# Substitutions in an antibody Fv modelled against an OmpR/PhoB-type domain

An arginine at the end of a target loop, just ahead of a helix, lay against two tyrosines of the starting antibody's VL, while VH covered the adjoining helices and another loop. The target was an OmpR/PhoB-type domain-containing protein from an unclassified Mesorhizobium. All structures and binding changes described here were computed, and none was measured.

Target sequence: MNPRSSKTIVVNGITLDFAAGILRDSQGKDVVFRSQAFAVLEYLSRHTDRVVTKDELMQAIWPGIAVTDDSLVQCIGDIRRALRDKNQMALKVVPKRGYRLAIDAAEWPIEPTGGAGRRPS

Starting Fv: VH: QVQLVESGGGVVQPGGSLRLSCAASGFTFSNYLMHWVRQVPGKGLEWVAIIYVVPDLTYYADSVQGRFTISRDNSKKTLFLRMNSLRAEDTAVYYCAKQLDISEALDYWGQGTLVTVSS VL: DIQMTQSPSTLSASVGDRVTITCRASQGIRSYLAWYQQKPGKAPKLLIYKASTLQSGVPSRFSGSGSGTEFTLTITSLQPEDFATYYCQQYYYRPTFGQGTKVEIK

Numbering runs sequentially along each chain. Antibody residues are marked VH or VL, and unmarked residues belong to the target. Each design was made from, and compared with, the best one so far, called the working design.

## VH Y52H

VH Tyr52, in CDR-H2, packed against the helical residues Ala39 and Ile61. With histidine in its place, predicted affinity fell sharply. No reliable pose emerged, but a smaller, more polar ring would plausibly cover this nonpolar patch less well.

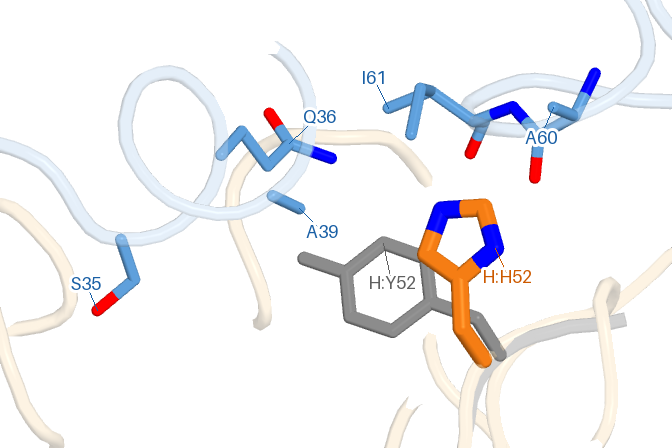
VH Y52H is overlaid on the earlier pose near Ala39 and Ile61, with the old side chain gray, the new one orange and target residues blue. Each close-up shows one of several predicted models, with close polar atoms joined by dashes; the text follows the consensus of the predictions, so the two can differ.

## VL Y32R

In CDR-L1, VL Tyr32 lay against Arg34 and hydrogen-bonded to it. The arginine variant was a far poorer predicted binder. Its placement was uncertain, though exchanging an aromatic partner of Arg34 for another positive charge probably introduced repulsion.

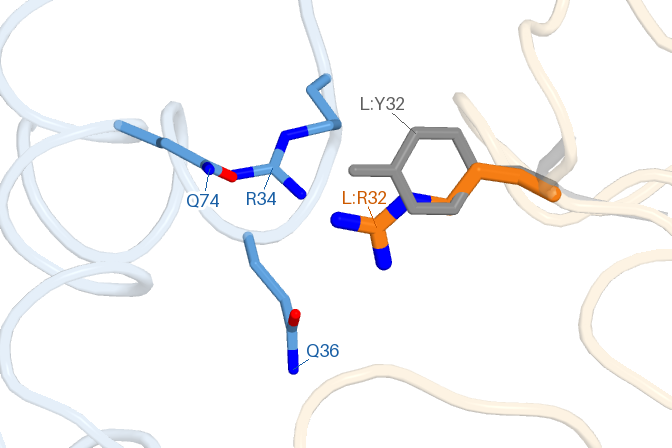
VL Y32R is overlaid on the earlier pose beside Arg34, Gln36 and Gln74.

## VH N31Q

This substitution lengthened VH Asn31, a CDR-H1 residue resting on Gly64. It was predicted to be harmless but brought no gain, and was not kept. The glutamine only grazed Pro63 and Gly64, suggesting that little depended on the original contact.

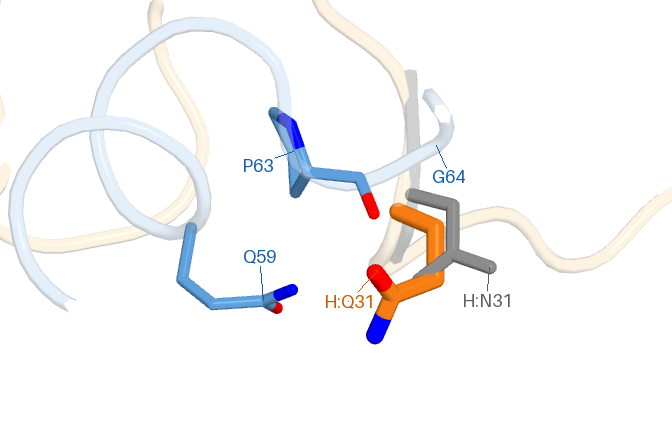
VH N31Q is shown with Gln59, Pro63 and Gly64.

## VH L57W

VH Leu57 of CDR-H2 packed against Glu42. When it became tryptophan, the modelled interaction got much weaker. The complex could not be placed with confidence; the indole may have been too bulky to fit against the helix.

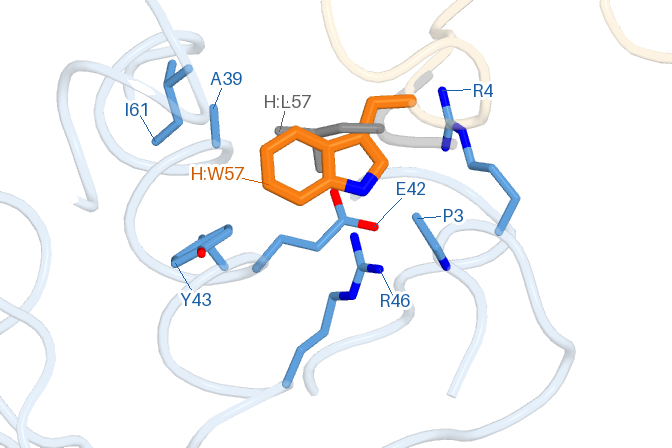
VH L57W is shown with Ala39, Glu42, Tyr43 and Arg46.

## VH Y59Q

Also in CDR-H2, VH Tyr59 packed on Gly21, Phe38 and Ala39 and formed a hydrogen bond with Glu42. Glutamine made computed binding go down.

The new residue still touched Phe38 and bonded to the Gly21 backbone, but no longer engaged Ala39 or Glu42. Its neighbours gained some contacts and lost others, including that of VH Tyr52 with Ile61. A flexible amide apparently could not replace a ring offering both broad packing and a well-placed hydroxyl.

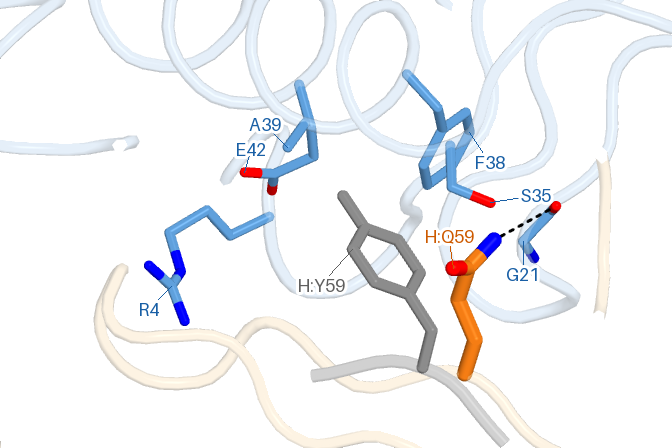
VH Y59Q is shown with Gly21, Phe38, Ala39 and Glu42.

## VL R94I

VL Arg94, in CDR-L3, only brushed Ala20, Ile22, Asp30 and Ser35. Isoleucine there was predicted to be very harmful. No dependable pose was obtained, and the arginine's faint contacts did not explain so large a loss.

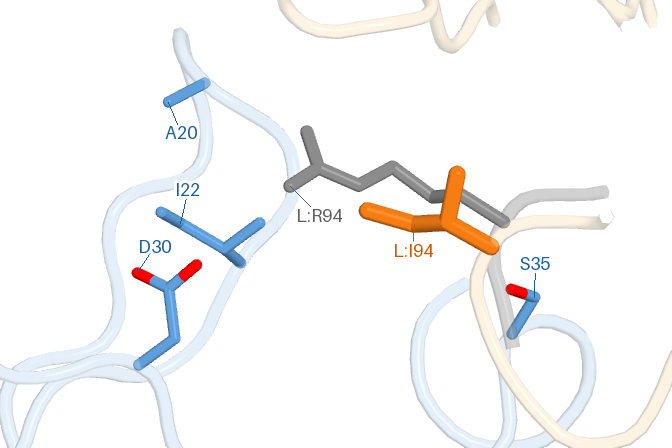
VL R94I is shown with Ala20, Ile22, Asp30 and Ser35.

## VH Y32F and VH Y52F

This design removed the hydroxyls of VH Tyr32, a CDR-H1 residue in marginal contact with Ile65, and VH Tyr52, which sat on Ala39 and Ile61. Predicted affinity fell steeply, and the binding pose was unresolved. Neither hydroxyl had bonded to the target in the working design, so the contacts gave no explanation, and the loss could not be assigned to either substitution.

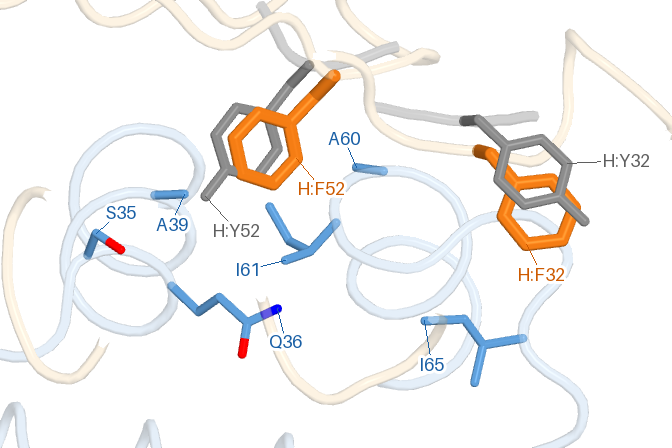
VH Y32F and VH Y52F are shown with Ser35, Ala39, Ile61 and Ile65.

## VH Y59N and VL Y92D

Asparagine replaced VH Tyr59, the partner of Gly21, Phe38, Ala39 and Glu42. Aspartate replaced VL Tyr92 of CDR-L3, which packed on Val32 and Arg34 and made a backbone-to-backbone hydrogen bond with Ser35. Together they gave a much poorer predicted binder, with no trustworthy pose. Lost aromatic packing was a likely cause, although the share of each substitution was unknown.

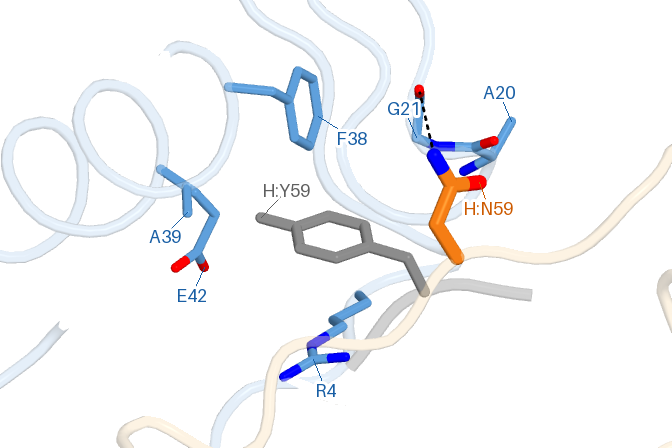
VH Y59N is shown with Gly21, Phe38, Ala39 and Glu42.

## VL Q27F

VL Gln27, in CDR-L1, scarcely reached Val32. With phenylalanine, the modelled interaction got stronger. The ring packed on the valine, probably burying nonpolar surface that the polar glutamine had left exposed. This became the working design.

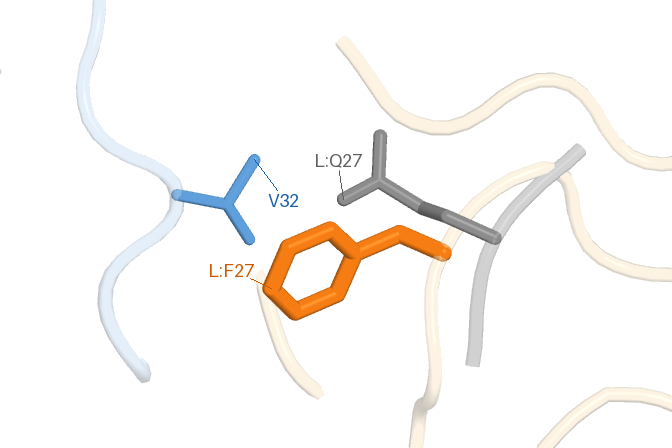
VL Q27F is shown beside Val32.

## VH Y59T

Threonine was placed at VH position 59, where tyrosine spanned Gly21, Phe38 and Ala39 and bonded to Glu42. Predicted affinity fell.

The short side chain kept only a glancing contact with Gly21. VH Leu57 picked up packing on Phe38 and Ala39, but VH Asp56 lost its salt bridge and backbone hydrogen bond to Arg46, and VH Tyr52 left Ile61. As with glutamine, removing the ring seemed to unsettle the rest of CDR-H2.

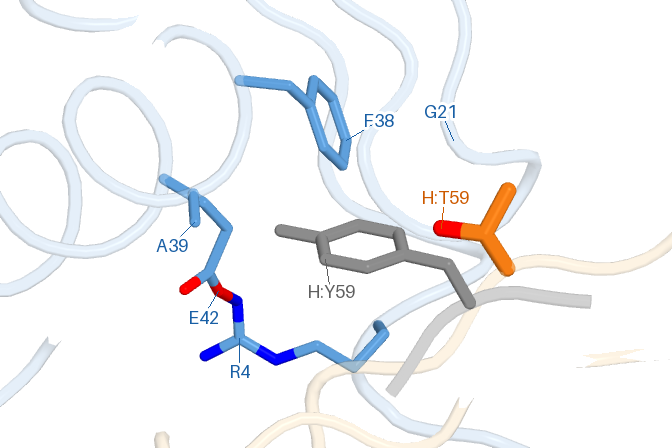
VH Y59T is shown with Gly21, Phe38, Ala39 and Glu42.

## VL R94S

In the working design, VL Arg94 now made a backbone hydrogen bond with Ser35. On its replacement by serine, computed binding went down a long way.

The serine hardly touched Ser35. VL Tyr93 gained packing on Arg34 but lost its own backbone bond to Ser35, and VL Tyr92 came off Val32. Since isoleucine had also fared badly, the arginine may have held CDR-L3 in shape or supplied a useful charge near Asp30, although no salt bridge was seen.

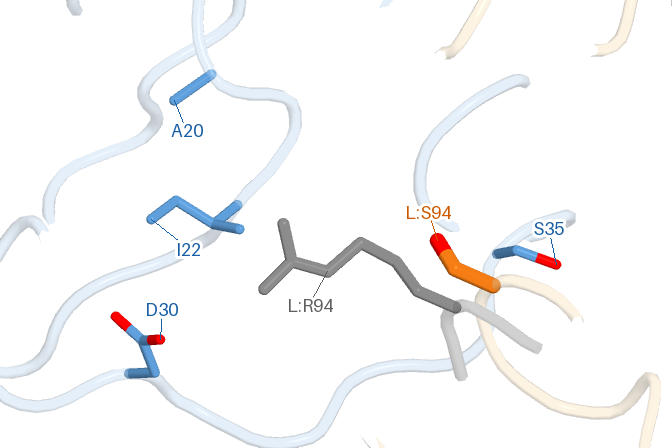
VL R94S is shown with Ala20, Ile22, Asp30 and Ser35.

## VL Y93F

VL Tyr93 of CDR-L3 packed on Val32 and Phe33 and made a backbone hydrogen bond with Ser35. Removing its hydroxyl was predicted to be helpful, and the substitution joined VL Q27F in the working design.

The phenylalanine kept the Val32 and Ser35 contacts and packed on Ile22 instead of Phe33. A wholly nonpolar ring probably suited these aliphatic side chains better. Farther away, VH Pro55 gained a backbone bond to Arg46, while the salt bridge from VH Asp56 to Arg46 and a backbone bond from VH Thr58 to Arg4 disappeared.

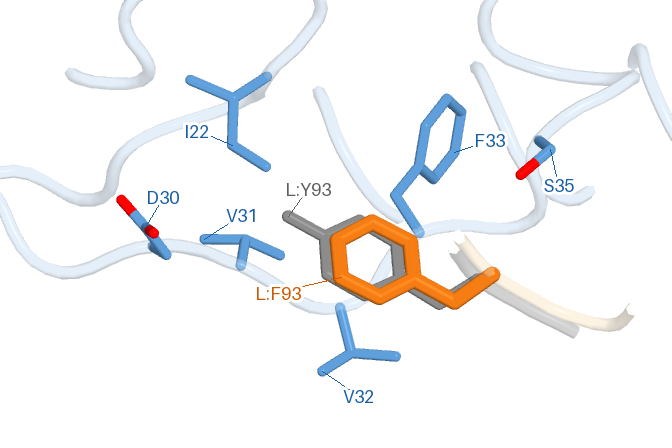
VL Y93F is shown with Ile22, Val32, Phe33 and Ser35.

## VL Y32W

Tryptophan replaced VL Tyr32, which both packed on Arg34 and hydrogen-bonded to it. The modelled interaction got weaker. The indole retained the packing but lost the hydrogen bond, and new backbone bonds from VH Asp56 and VH Thr58 to Arg4 did not make up for it. Together with the arginine variant, this suggested that the position needed both a ring and its hydroxyl.

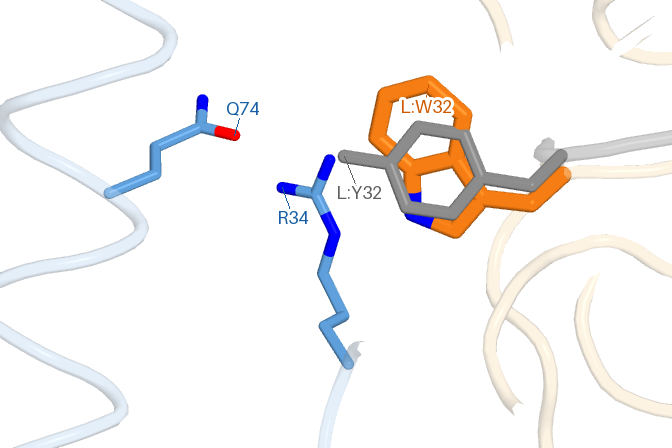
VL Y32W is shown with Arg34 and Gln74.

## VH Q99N and VH D101N

Two CDR-H3 residues became asparagine: VH Gln99, which lightly touched Gln36, and VH Asp101, which packed on Ile65. Predicted affinity rose, and both substitutions were kept.

VH Asn99 had no consistent target contact, whereas VH Asn101 stayed on Ile65 and added a hydrogen bond to the Pro63 backbone. An amide can donate to a backbone carbonyl, which a charged carboxylate cannot. That offered a plausible reason, but neither substitution was tested alone.

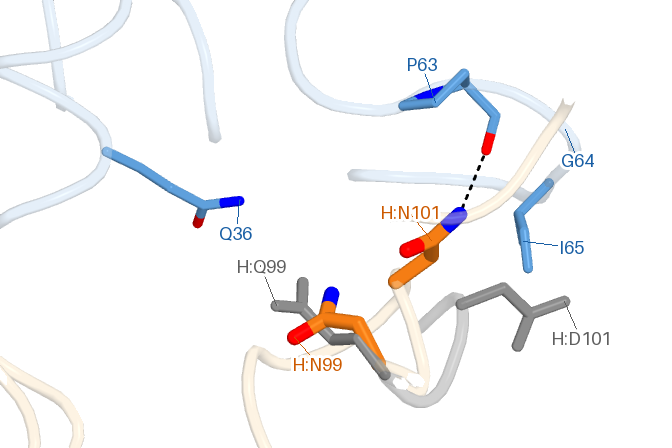
VH Q99N and VH D101N are shown with Gln36, Pro63, Gly64 and Ile65.

## The final design

The best design combined VL Q27F, VL Y93F, VH Q99N and VH D101N. It was a far better predicted binder than the starting Fv, and its interface was modelled with confidence.

Final Fv: VH: QVQLVESGGGVVQPGGSLRLSCAASGFTFSNYLMHWVRQVPGKGLEWVAIIYVVPDLTYYADSVQGRFTISRDNSKKTLFLRMNSLRAEDTAVYYCAKNLNISEALDYWGQGTLVTVSS VL: DIQMTQSPSTLSASVGDRVTITCRASFGIRSYLAWYQQKPGKAPKLLIYKASTLQSGVPSRFSGSGSGTEFTLTITSLQPEDFATYYCQQYYFRPTFGQGTKVEIK

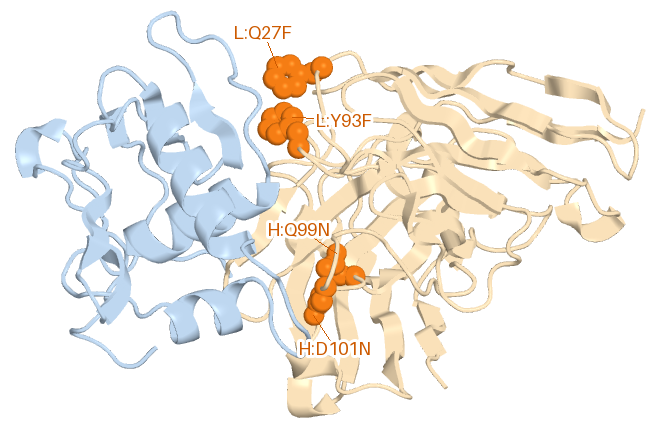
The final complex is shown with the target pale blue, the Fv pale orange and the substituted side chains as orange spheres.

## What the predictions favored

On the VL side, the predictions favored nonpolar rings over the target's hydrophobic patch, with VL Phe27 on Val32 and VL Phe93 on Val32 and Ile22. Arg34 was best served by VL Tyr32, with VL Tyr92 alongside. VL residues 92 to 94 held Ser35 through backbone hydrogen bonds, and arginine was preferred at VL position 94 despite its sparse side-chain contacts.

On the VH side, they favored VH Tyr52 over Ala39 and Ile61, VH Tyr59 across Gly21, Phe38, Ala39 and Glu42, and the moderately sized VH Leu57 against Glu42. The Pro63 to Ile65 loop appeared to suit a neutral hydrogen-bond donor at VH position 101, though this was seen only together with VH Q99N.

The predictions argued against smaller polar replacements for the interface tyrosines, a positive charge at VL position 32, tryptophan there or at VH position 57, and shorter uncharged residues at VL position 94.